Student: The target is a hypervirulence associated TUDOR domain-containing protein from leotiomyceta: MSEIIKDKDGQPIQEGDDVFTPIRGGKHQGEVEKIVTTQEEAKAENVKNPPKVLFTDQHGHGVSHNPETLRHVDK

The starting binder is a nanobody, numbered sequentially along its chain: QLQLVESGGGLVQAGGSLRLSCTASGSSNSMGWFRQGPGKEREFVASIWVGTGITYYVDSVKGRFTISRDNAKNTLYLQMNSLKSEDTAVYYCAAMDNDDDDPDPHWGKGTRVTVSS

Folding the sequences together gives this model.
């Protein structure tokens, strides 16, 4: 049974969702590319401390964030 | 702290090719190339996810530039073919540290590419 990963507002996160989180001096916003929930997946993606949500931000950087720091972008 | 050292820049004739390299001192989850032309803002060129190897390109370089990475050497490459005068810029390597406490990109000092007509 897969673990359901939720954003800060309790909304489920799926690949393709538009999400954002504030950072110092702005925000990271992008379309979810991968959700990493296991240590095996984390090793394969070279990220630490799953769960992580991976997306390319508005400047072109690949970023990883904890799900609970994200919110969905309103359509 | 993650350090990035670029090399491979130079003067090249239009239509020519050049290969840039960037060696990283530590681990990252993603890397990329950015460039800043004269009087312009720094712009995205290409990126790669370290784990999966999935790549992205700005439209203006698709089919001409190829980003790649040698994991064993912790080295990022940018193969630039069919160079045009508008590709003249300082090219910067960037990396996102996979440390939870470091949300900012790390930048190299840049390597200059000049494309003459």

Where do they meet?

Tutor: The site includes the target's strand residues Glu33, Lys52, Leu54 to Thr56 and Gly60 to Ser64, plus a helix and loop spanning Ala44 to Asn49. All structures and binding outcomes here are computed predictions, not measurements.

Student: The first round is T52S. Binder Thr52 grazes target Ala44 and Glu45. Is this variant going to bind worse?

Tutor: No, it is predicted to bind better, and becomes the incumbent, the design that further mutations build on. Ser52 keeps the hydroxyl, drops a methyl and only brushes target Glu45. The contacts don't explain the gain.

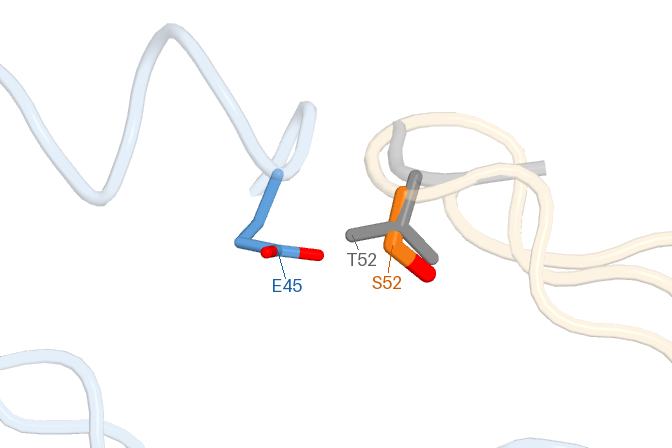
T52S beside target Glu45, with the old side chain gray, the new one orange and target residues blue. Only one of the repeated predictions is pictured each time, with dashes for its possible hydrogen bonds; some don't hold up in repeat predictions, and the text doesn't count them.

Student: Binder Gly51 also lightly touches target Ala44 and Glu45. How do you rate G51A?

Tutor: Very harmful, most likely. The model finds no reliable bound arrangement. Perhaps this spot needs glycine's small size or backbone freedom.

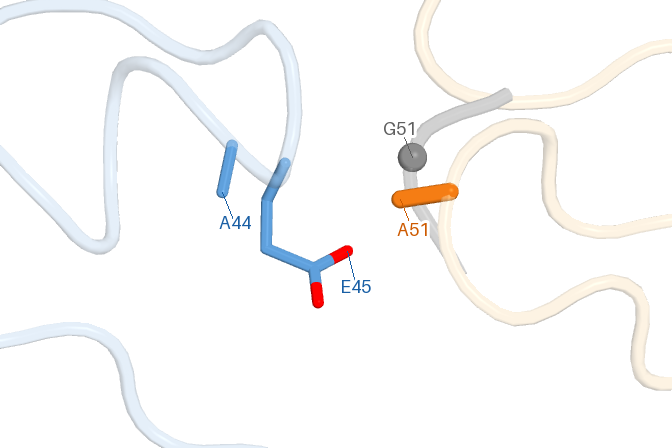
G51A beside target Ala44 and Glu45.

Student: Binder Ser30 rests against target Gly62 and hydrogen-bonds to its backbone. Does S30I leave binding unchanged?

Tutor: No, predicted binding goes down sharply, with no dependable complex. Isoleucine's side chain cannot make that bond and may crowd the strand.

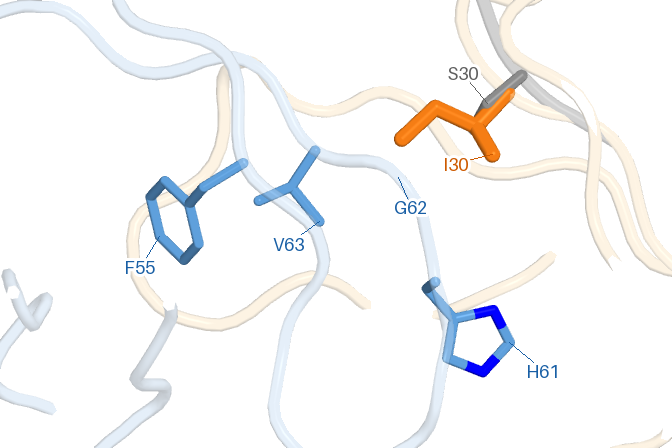
S30I laid onto the incumbent's pose, with target Phe55 and His61 to Val63.

Student: How would S30G, at that same contact with target Gly62, change engagement?

Tutor: It greatly weakens modelled engagement. Gly30 hardly reaches Gly62, although binder Pro103 gains contacts with target Ile23 and His28. Both the larger and the smaller replacement lose, which suggests that serine's hydroxyl matters.

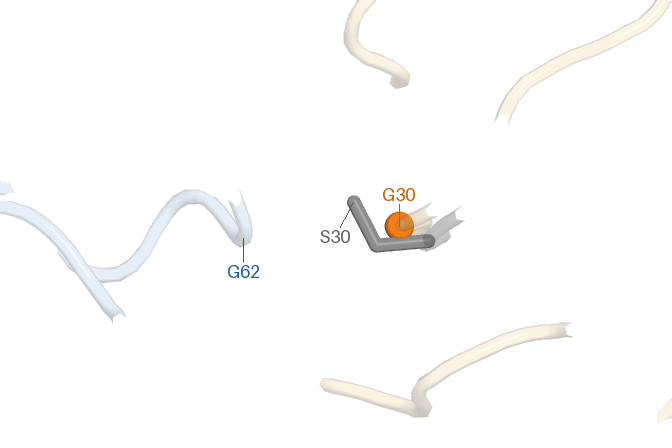
S30G beside target Gly62.

Student: Binder Gly51 skims target Ala44 and Glu45, and binder Ala94 skims target His61. Is G51S/A94L going to bind worse?

Tutor: Yes, far worse by prediction, and its placement is uncertain. That fits a need for glycine at 51, but the bulkier Leu94 could also be responsible.

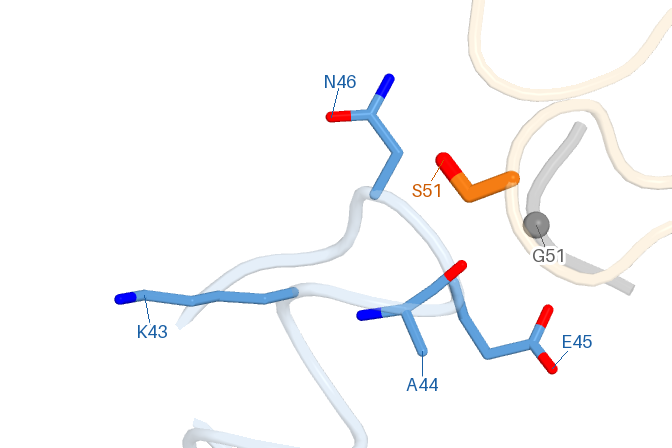
G51S beside target Lys43 to Asn46.

Student: Binder Asn29 lies against target Val47 and hydrogen-bonds to target Ser64. How do you rate N29D?

Tutor: Strongly harmful, most likely, with no trustworthy structure to inspect. Aspartate keeps the size but loses the amide's donor group, and its charge may be costly beside a nonpolar valine.

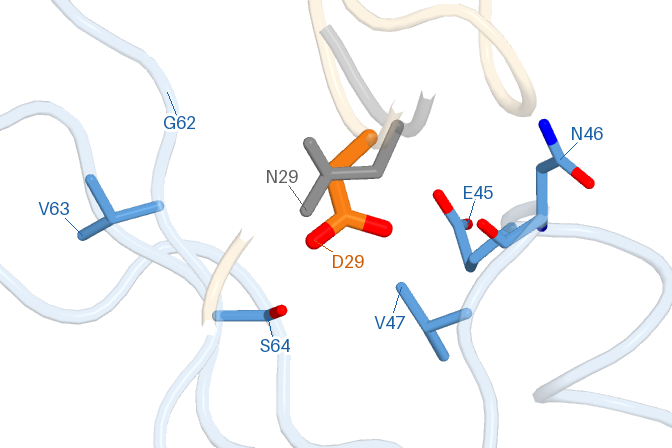
N29D laid onto the incumbent's pose, with target residues including Val47 and Ser64.

Student: Binder Pro105 sits against target His61. Does P105A leave binding unchanged?

Tutor: No, expected binding falls steeply, and no clear binding mode emerges. Proline's ring may both cover the histidine and hold the binder's loop in shape.

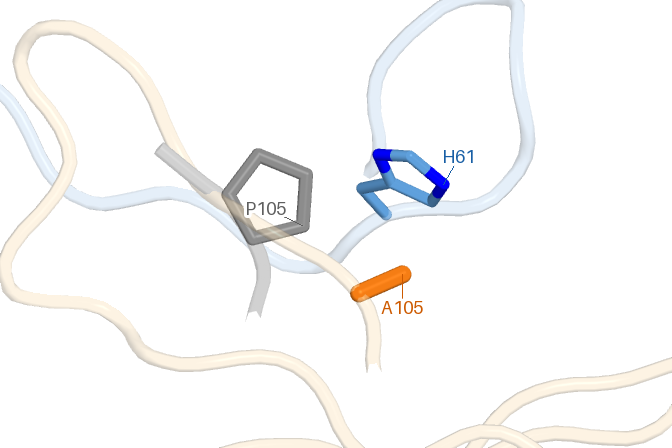
P105A beside target His61.

Student: Binder Tyr56 leans on target Glu33 and hydrogen-bonds to it. How would Y56H change engagement?

Tutor: It weakens predicted engagement severely. The model cannot place this variant reliably, but histidine may be too short to stand in for tyrosine's hydroxyl.

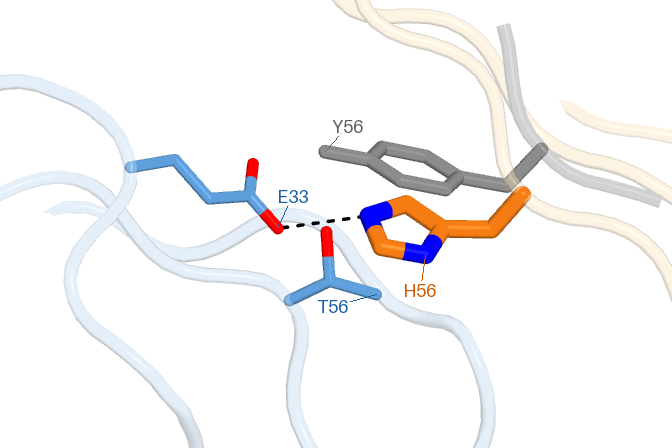
Y56H beside target Glu33 and Thr56.

Student: N29Q lengthens the binder side chain that meets target Val47 and Ser64. Is it going to bind worse?

Tutor: No, better in the model, so N29Q joins T52S in the incumbent. Gln29 keeps both contacts and adds a hydrogen bond to the backbone of target Gly62. The extra methylene probably gives the neutral amide the necessary reach.

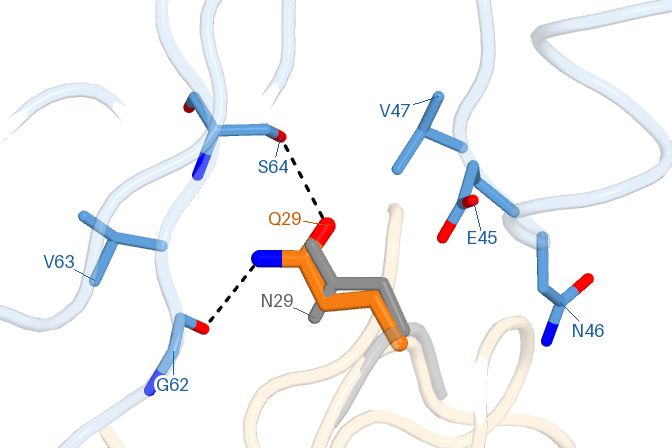
N29Q with target residues including Val47, Gly62 and Ser64.

Student: Binder Ser47 makes only glancing contact with target Gly60. How do you rate S47Q?

Tutor: Very harmful, most likely, leaving no convincing complex. Light contact need not mean spare room, and glutamine may not fit.

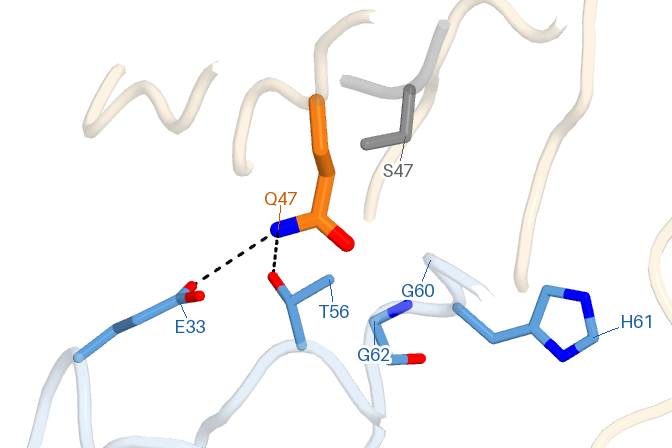
S47Q with target Glu33, Thr56 and Gly60 to Gly62.

Student: Binder Gln29 contacts target Val47, Gly62 and Ser64, while binder Pro103 just reaches target His28. Does Q29I/P103Y leave binding unchanged?

Tutor: No, predicted binding goes up, and both mutations enter the incumbent. Ile29 gives up glutamine's hydrogen bonds and nestles against target Val47, Val63 and Ser64. Tyr103 covers target Ile23, His28 and His65. Elsewhere, binder Met96 gains contact with target Val63, and binder Ser27 loses its hydrogen bond to target Asn46. Broader packing plausibly outweighs the lost bonds, but neither mutation can be credited alone.

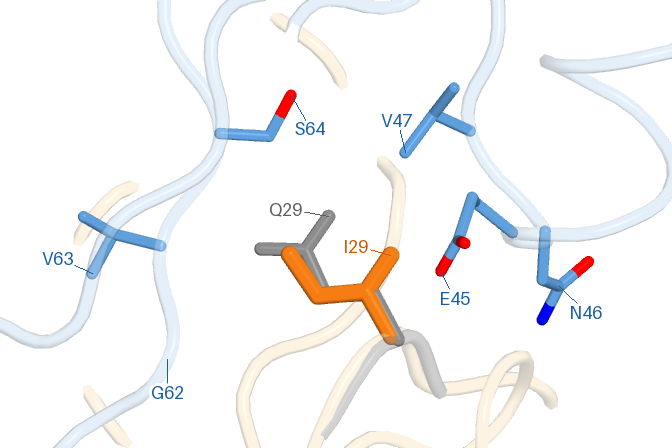
Q29I with target residues including Val47, Val63 and Ser64.

Student: With binder Ile29 on target Val47, Val63 and Ser64, and binder Pro105 on target His61, how would I29W/P105H change engagement?

Tutor: It greatly weakens computed engagement, and the bound arrangement becomes uncertain. Tryptophan may be too large, or the loop may need its proline; this round cannot separate the two.

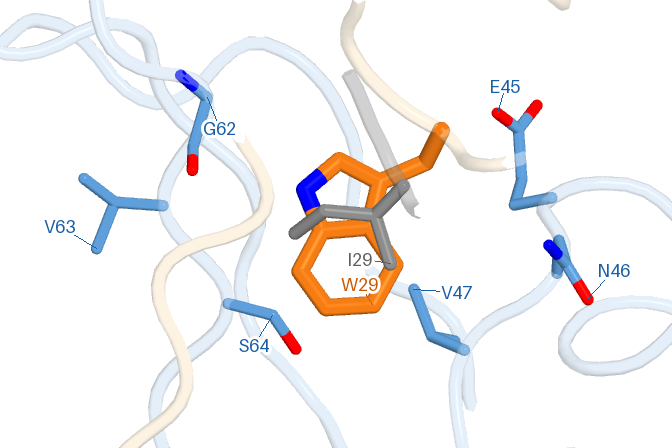
I29W with target Glu45 to Val47 and Gly62 to Ser64.

Student: Binder Trp49 hydrogen-bonds to target Glu33 and spreads across the target's Glu33, Leu54, Phe55, Gly62 and Val63. Is W49T going to bind worse?

Tutor: Yes, it is expected to bind far worse. Thr49 merely brushes target Glu33 and Thr56, and binder Tyr56 and Met96 lose some packing. New hydrogen bonds from binder Ser47 and Ser52 to target Gly60 and Glu45, respectively, apparently cannot replace the broad ring.

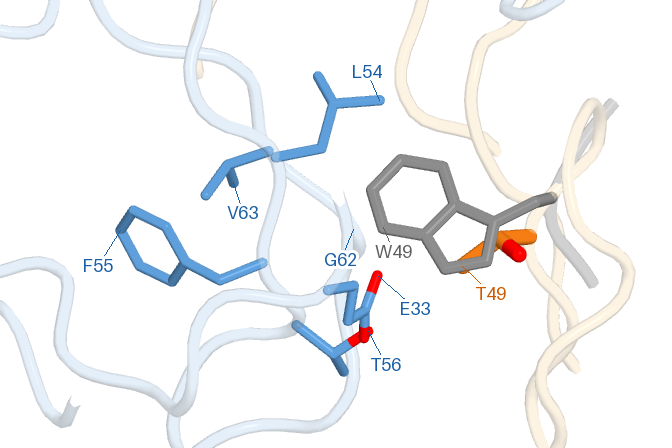
W49T with target Glu33, Leu54 to Thr56, Gly62 and Val63.

Student: W49K puts a positive charge where that tryptophan meets target Glu33 and the surrounding strands. How do you rate it?

Tutor: Very harmful, most likely. Lys49 forms a salt bridge with target Glu33 and a hydrogen bond to target Thr56, but the ring's packing is gone. Binder Tyr56 and Tyr103 also lose packing against target Glu33 and His28. Pairing charges seems a poor substitute for covering this surface.

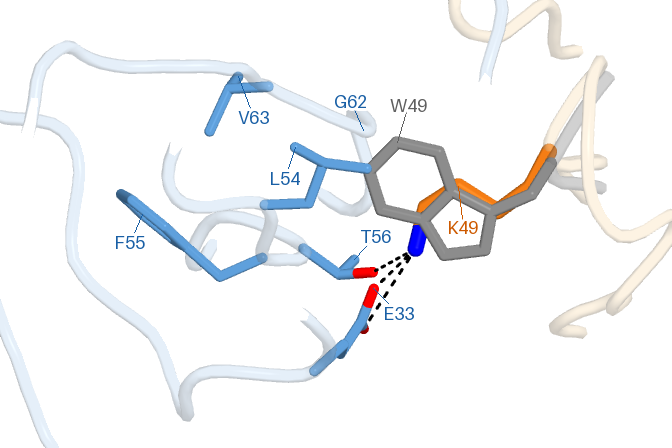
W49K with target residues including Glu33 and Thr56.

Student: Does P105D, replacing the binder proline against target His61, leave binding unchanged?

Tutor: No, modelled binding drops a long way. Asp105 still lies against His61, so the contacts don't explain it. A need for proline's rigidity would fit every replacement tried here.

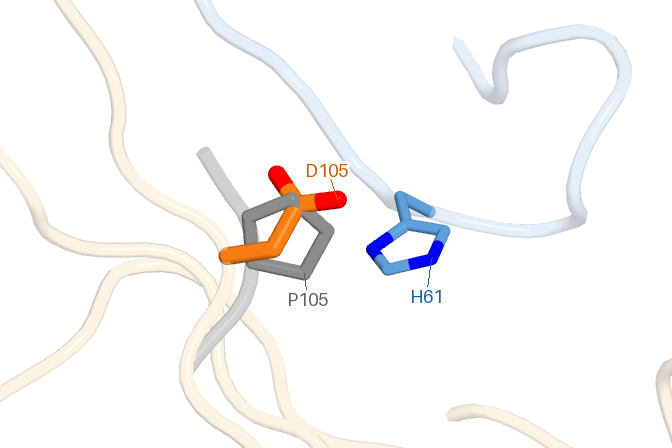
P105D beside target His61.

Student: W49I keeps a hydrophobic residue where binder Trp49 spans target Glu33, Leu54, Phe55, Gly62 and Val63. How would it change engagement?

Tutor: It weakens predicted engagement greatly. Ile49 only grazes target Glu33, Thr56 and Gly62. Binder Ile29, Ser47 and Tyr56 gain contacts, while binder Met96 loses target Val63. Hydrophobicity alone seems insufficient, as all three replacements lack tryptophan's wide, flat ring.

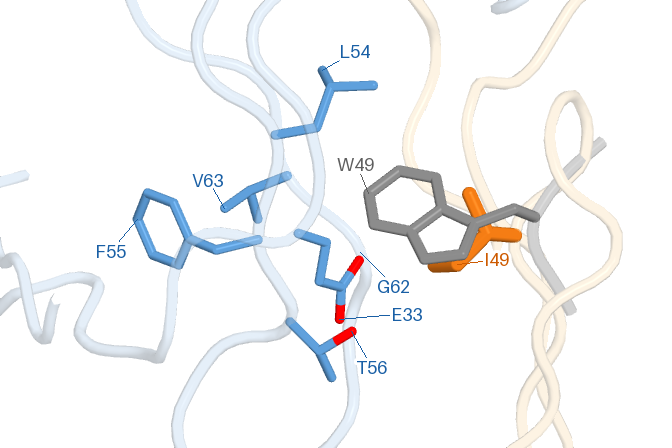
W49I with target residues including Glu33, Thr56 and Gly62.

Student: Which design ranks best overall?

Tutor: The one carrying N29I/T52S/P103Y, predicted to bind far better than the start, with a confidently modelled interface: QLQLVESGGGLVQAGGSLRLSCTASGSSISMGWFRQGPGKEREFVASIWVGSGITYYVDSVKGRFTISRDNAKNTLYLQMNSLKSEDTAVYYCAAMDNDDDDYDPHWGKGTRVTVSS

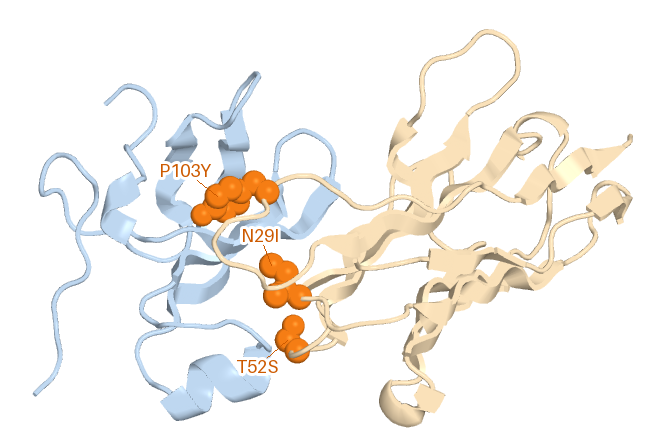
The final complex, target pale blue and binder pale orange, with side chains that differ from the start as orange spheres.

Student: What does this target want from a binder?

Tutor: The predictions favor broad packing supported by well-placed hydrogen bonds. Binder Trp49 covers the target's strands and, with binder Tyr56, bonds to target Glu33. Binder Ser30 offers a small hydroxyl to the backbone of target Gly62. Position 29 suits a medium-sized, uncharged side chain beside target Val47, best as isoleucine together with binder Tyr103 over target Ile23, His28 and His65.

Target His61 is surrounded by the binder's Phe34, Met96, Pro105 and Trp107, of which only the proline is tested. Also untested are the hydrogen bonds from binder Ser28 and Asn98 to target Asn46, and binder Asp100's salt bridge with target Lys52.

On the binder, the predictions favor keeping Ser47, Gly51 and Ser52 small, avoiding aspartate at 29, and leaving Ser30, Trp49, Tyr56 and Pro105 in place.